Engineer: An exposed aspartate on a helix of the target, a DUF3052 domain-containing protein from Actinomycetes, marks a site that mixes acidic and hydrophobic side chains.

The target sequence is MGLTPGMVVQELGWDSDTDDGLRVALEDAIDGDLVDGDYGNVVDAVLLWWRADDGDLVDGLVDSLTDLVGGGVIWLLTPKIGRPGAVDAADIAEAAPDAGLAQTTAASVSKDWAATRLVAPKSIT

The starting 65-residue minibinder is SPVARYRMRILERLAERIARLVAQGDPFWLFMLEVFRKMAKRSGDRGLSEEDIERFRRRVREALQ

How do they meet?

Analyst: All structures and outcomes here are computed, not measured, and may be mistaken. That aspartate is target D59. The binder's first helix sets arginines against it and target D56, D63 and D67, while the second covers target V62, L65 and nearby loops.

Engineer: In the first round, is the binder substitution M32N predicted to make it stick better?

Analyst: No, predicted binding is far worse. Binder M32, on the second helix, rests against target L65 and T66. With asparagine, the binder cannot be placed reliably. A short polar side chain probably suits this hydrophobic spot poorly, and M32 stays.

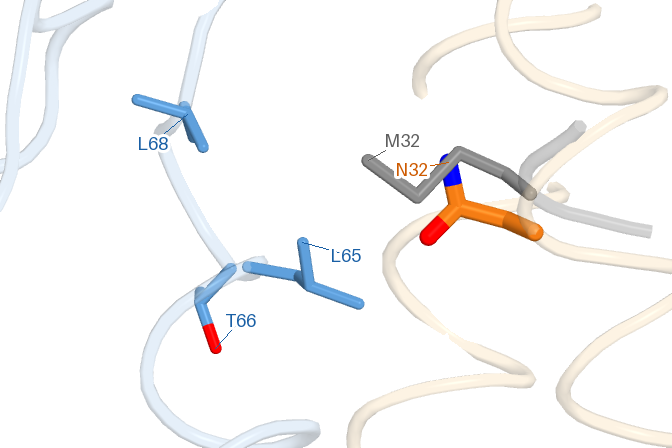
M32N beside target L65, T66 and L68, with the old side chain gray, the new one orange and target residues blue. Here and below, any dashes link polar atoms that lie close in one sampled model; a bond that most other predictions lack is treated as absent in the text.

Engineer: Up, down or flat: how does F31Y affect predicted binding?

Analyst: Flat. Both rings lie against target G100, A120 and P121. Tyrosine adds a hydrogen bond to the G100 backbone but leaves target L65, and binder F28 loses target A120. The changes may cancel, and F31 stays.

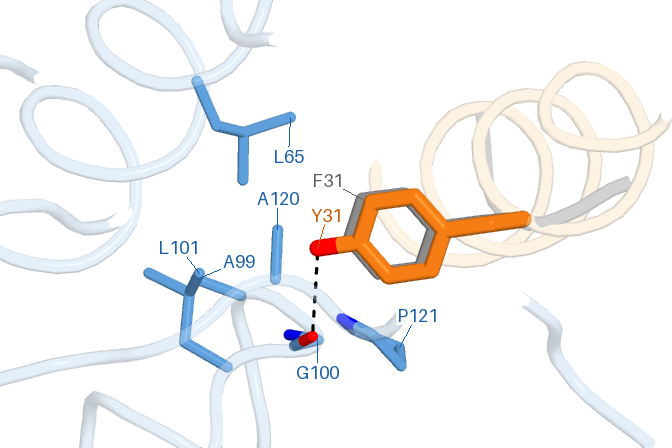
F31Y among target L65, G100, A120 and P121.

Engineer: Where does Y6R land relative to the best design so far?

Analyst: On par in the predictions, so it is not kept. Binder Y6, on the first helix, leans on target D59 and D63 and hydrogen-bonds to D63. Arginine only grazes that area despite its complementary charge, which suggests the tyrosine's contacts are dispensable.

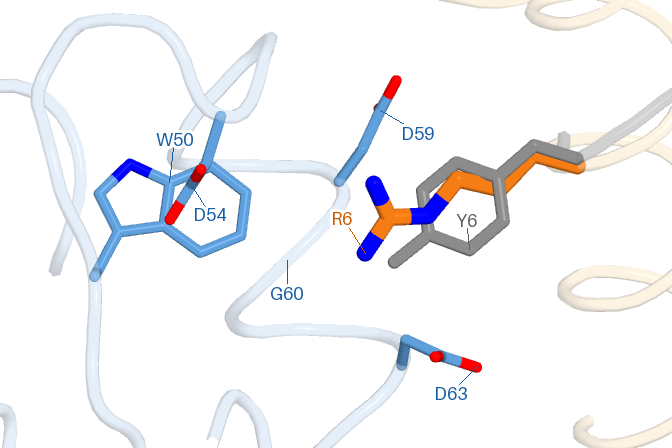
Y6R near target W50, D54, D59 and D63.

Engineer: True or false: with M8L, predicted binding falls short of the best design so far.

Analyst: False; it is predicted to be far better, and L8 is carried forward. Neither side chain at this first-helix position keeps contact with the target, so the contacts do not explain the gain.

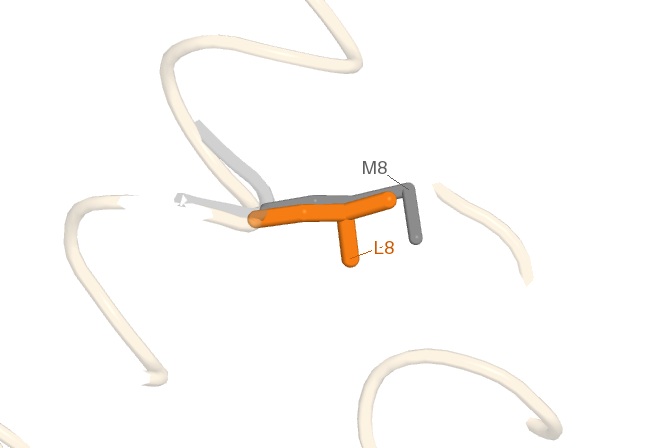
M8L, with no target residue close enough to draw.

Engineer: Does M39Y sacrifice binding strength?

Analyst: No, predicted strength improves, and Y39 joins L8. In the preceding design, this second-helix methionine touches only target V62. Tyrosine also reaches target V58 and D59 and hydrogen-bonds to D59, while binder R42 switches a salt bridge from D59 to target D98. A ring with a polar tip plausibly suits this boundary between hydrophobic and acidic surface.

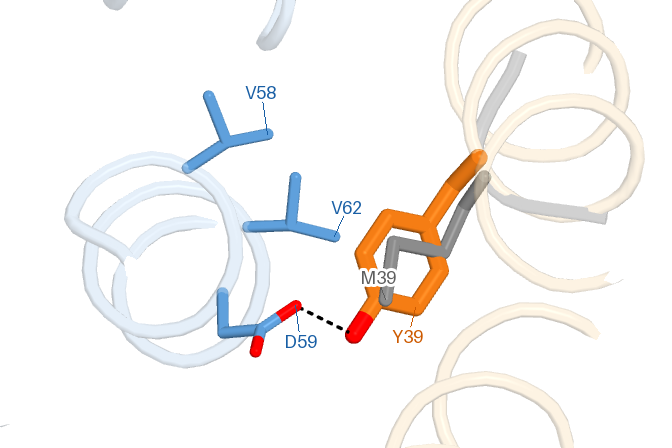
M39Y beside target V58, D59 and V62.

Engineer: Does F28L make the association less stable?

Analyst: No, modelled stability is about the same, and F28 stays. This second-helix ring spans target V69, G70 and A120, whereas leucine keeps only G70. The wider coverage apparently adds little.

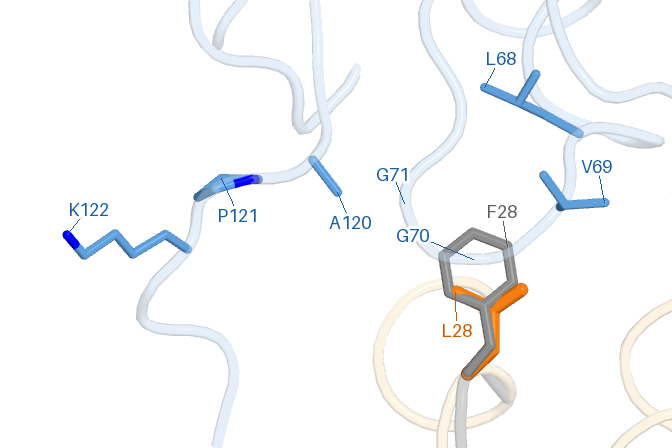
F28L near target V69, G70, A120 and P121.

Engineer: Do E16D, L30P and E34M together make the binder stick better?

Analyst: Yes, predicted binding improves, and all three are carried forward. Binder L30 and E34 only brush target I124, while P30 and M34 settle against it. Binder position 16 has no lasting contact either way. Nonpolar packing around that loop isoleucine may help, but no substitution can be credited alone.

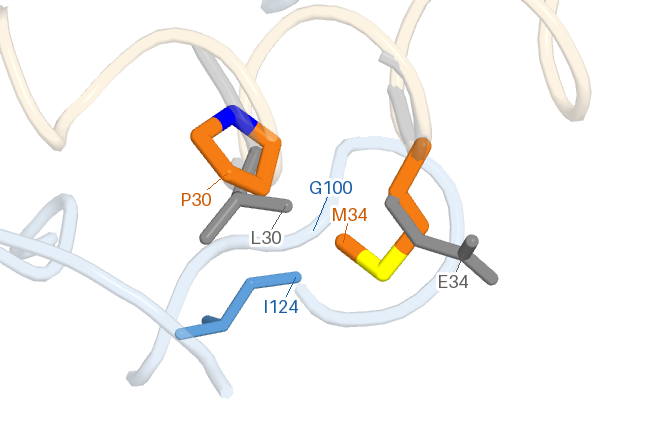
E34M and L30P near target G100 and I124.

Engineer: Is predicted binding up, down or flat with Y6N?

Analyst: Flat, so Y6 stays. Asparagine gives up the contacts with target D59 and D63, while binder R9 gains a salt bridge to D63, perhaps compensating. Again the tyrosine looks replaceable.

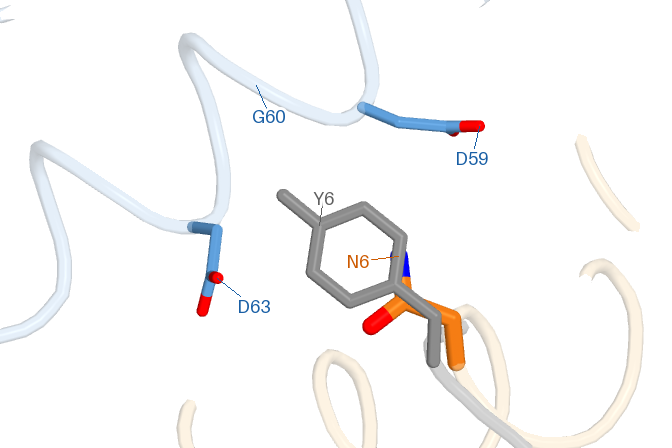
Y6N near target D59, G60 and D63.

Engineer: Where does the combination of Y6H, K38N and Y39V land against the best design so far?

Analyst: Far below it in predicted binding, and none is kept. Binder H6 hardly reaches target D63, N38 loses the lysine's hydrogen bond to the target P97 backbone, and V39 keeps target V62 but loses D59. This round cannot apportion the damage.

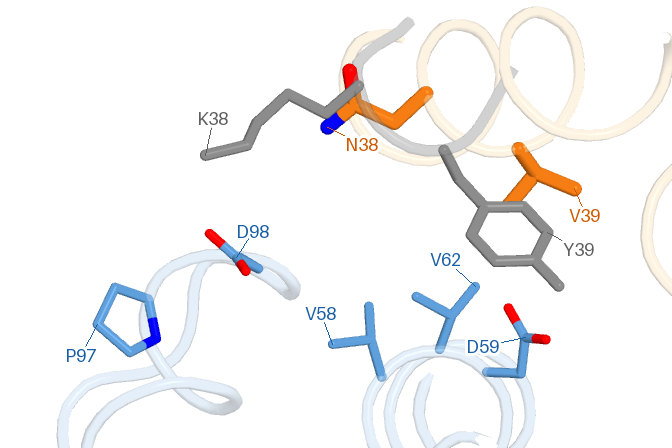
Y39V and K38N near target D59, V62, P97 and D98.

Engineer: True or false: with R7H, the binder is expected to bind less well than the best design so far.

Analyst: True, the predicted loss is large, and R7 stays. This first-helix arginine forms salt bridges with target D56 and D59. Histidine still touches D59 but makes neither bridge, probably because it is shorter and mostly uncharged. Binder Y6 and I10 also lose contact with D59.

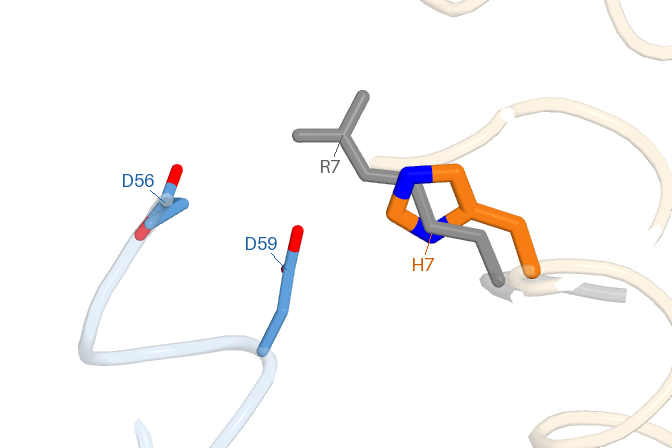
R7H beside target D56 and D59.

Engineer: Does L14F sacrifice binding strength?

Analyst: No, predicted strength is preserved. Binder L14, on the first helix, sits against target V62 and T66, while phenylalanine meets V62 and L65. There seems to be room for a larger hydrophobic group but no reward, so L14 stays.

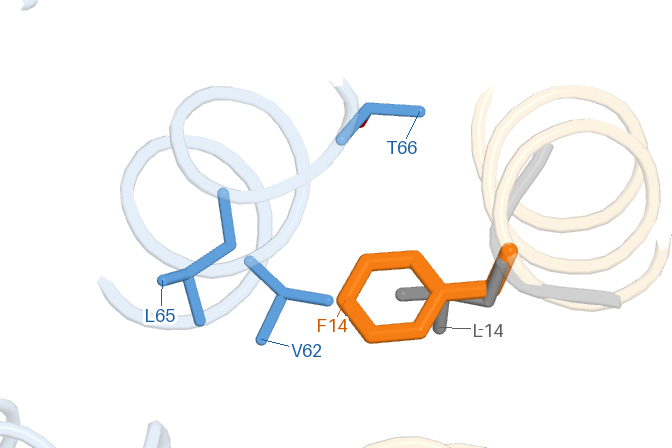
L14F beside target V62, L65 and T66.

Engineer: Do L14P, F31N and R42S together make the association less stable?

Analyst: Yes, it is predicted to be far less stable, so all are dropped. No reliable bound arrangement emerges. Proline may disrupt the first helix, asparagine removes the ring covering target L65, A120 and P121, and serine cannot replace the salt bridges to target D56 and D98. Any of these could contribute.

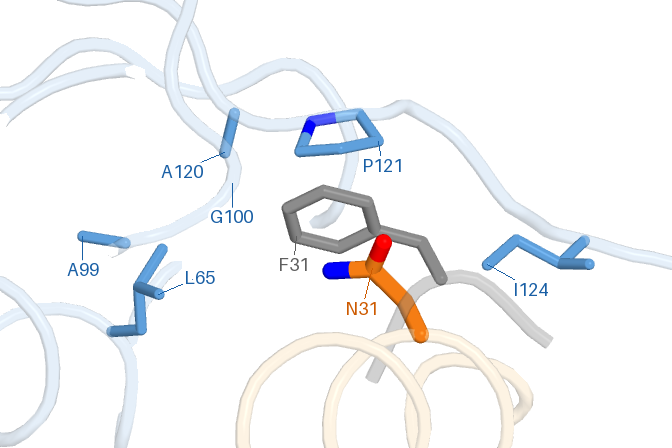
F31N among target L65, G100, A120, P121 and I124.

Engineer: Does A19S make the binder stick better?

Analyst: No, predicted binding stays roughly where it is, and A19 remains. Neither small side chain at this first-helix position engages the target steadily, which fits the indifference.

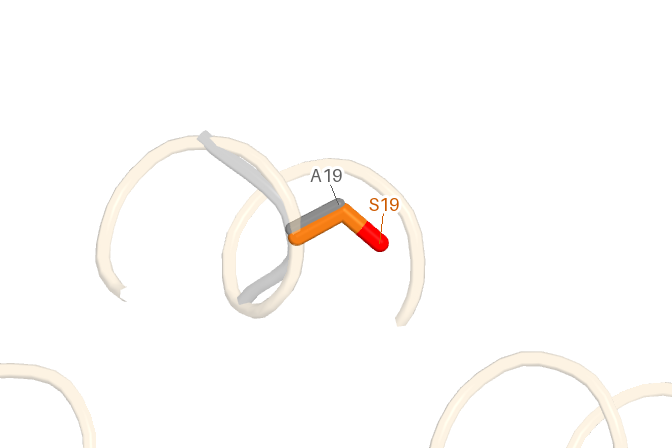
A19S, with no target residue near enough to show.

Engineer: Up, down or flat for R20K?

Analyst: Flat in the predictions, so R20 stays. Lysine keeps the charge but loses the salt bridge to target D67. That bridge may be redundant, since binder R13 also pairs with D67.

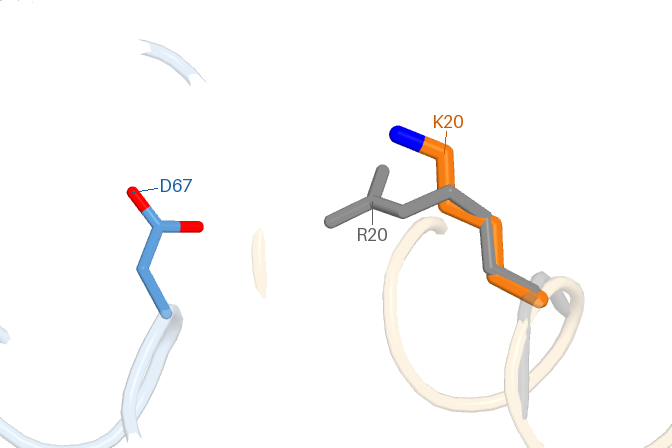
R20K near target D67.

Engineer: Where does Y39V alone land relative to the best design so far?

Analyst: Far below it in predicted binding, so Y39 stays. Valine retains target V62 but neither touches nor hydrogen-bonds to D59, and binder R7 loses its bridge to target D56. With methionine poorer than tyrosine too, reach and a hydroxyl both plausibly matter. Y39V could account for the loss seen alongside Y6H and K38N, though that does not show those two are harmless.

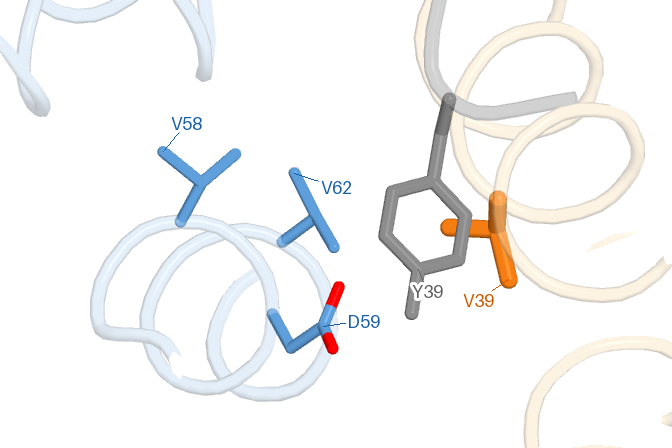
Y39V beside target V58, D59 and V62.

Engineer: True or false: with F28L, P30R and F31W, binding falls short of the best design so far.

Analyst: False; predicted binding is about equal, and none is adopted. Binder L28 keeps only target G70, and R30 scarcely meets target I124. Binder W31 loses target P121 but gains L101 and a hydrogen bond to the G100 backbone. Gains may offset losses.

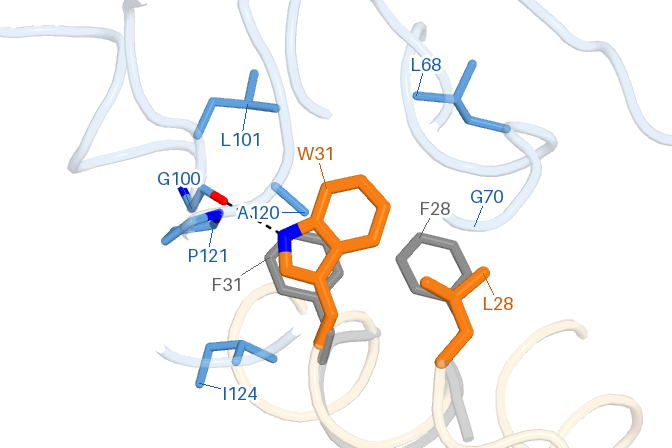
F31W and F28L among target G70, G100, L101, A120 and P121.

Engineer: Do R7H, I10H and P30L together sacrifice binding strength?

Analyst: Yes, predicted strength falls sharply, and none is kept. Binder H7 loses the bridges to target D56 and D59. Binder I10 nestles against target D59, V62 and D63, whereas H10 only skims D63 and T66, and binder L30 hardly reaches target I124. R7H is very costly alone, so the effect of the other two is uncertain.

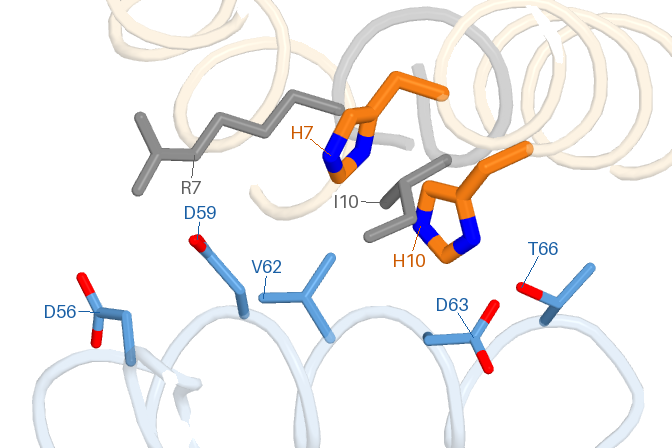
I10H and R7H near target D56, D59, V62, D63 and T66.

Engineer: Which design is best overall?

Analyst: The one carrying M8L, E16D, L30P, E34M and M39Y. It is predicted to bind far better than the start, with a confidently modelled interface.

Its sequence is SPVARYRLRILERLADRIARLVAQGDPFWPFMLMVFRKYAKRSGDRGLSEEDIERFRRRVREALQ

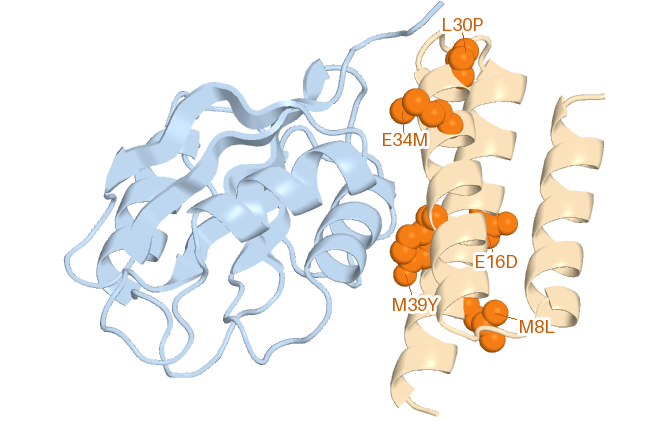
The final complex, with the target pale blue, the binder pale orange and side chains that differ from the start as orange spheres.

Engineer: What does this target want from a binder?

Analyst: The predictions favor arginine at binder position 7 to bridge target D56 and D59, and tyrosine at 39 to cover target V62 while hydrogen-bonding to D59. They prefer methionine to asparagine at binder position 32, and leucine to methionine at 8, the latter for reasons the contacts leave open. Binder P30 and M34, against target I124, are favored as a set with D16.

Hydrophobic binder residues I10, L14, F31 and V35 and the basic R13, R17, K38, R42 and R46 fill out the modelled interface, though most are never varied alone. Binder positions 6, 19, 20 and 28 tolerate the single substitutions tried, 14 accepts phenylalanine, and 31 accepts another aromatic ring. The predictions argue against histidine at 7, a short polar residue at 32, valine at 39, and combining proline at 14 with small polar residues at 31 and 42.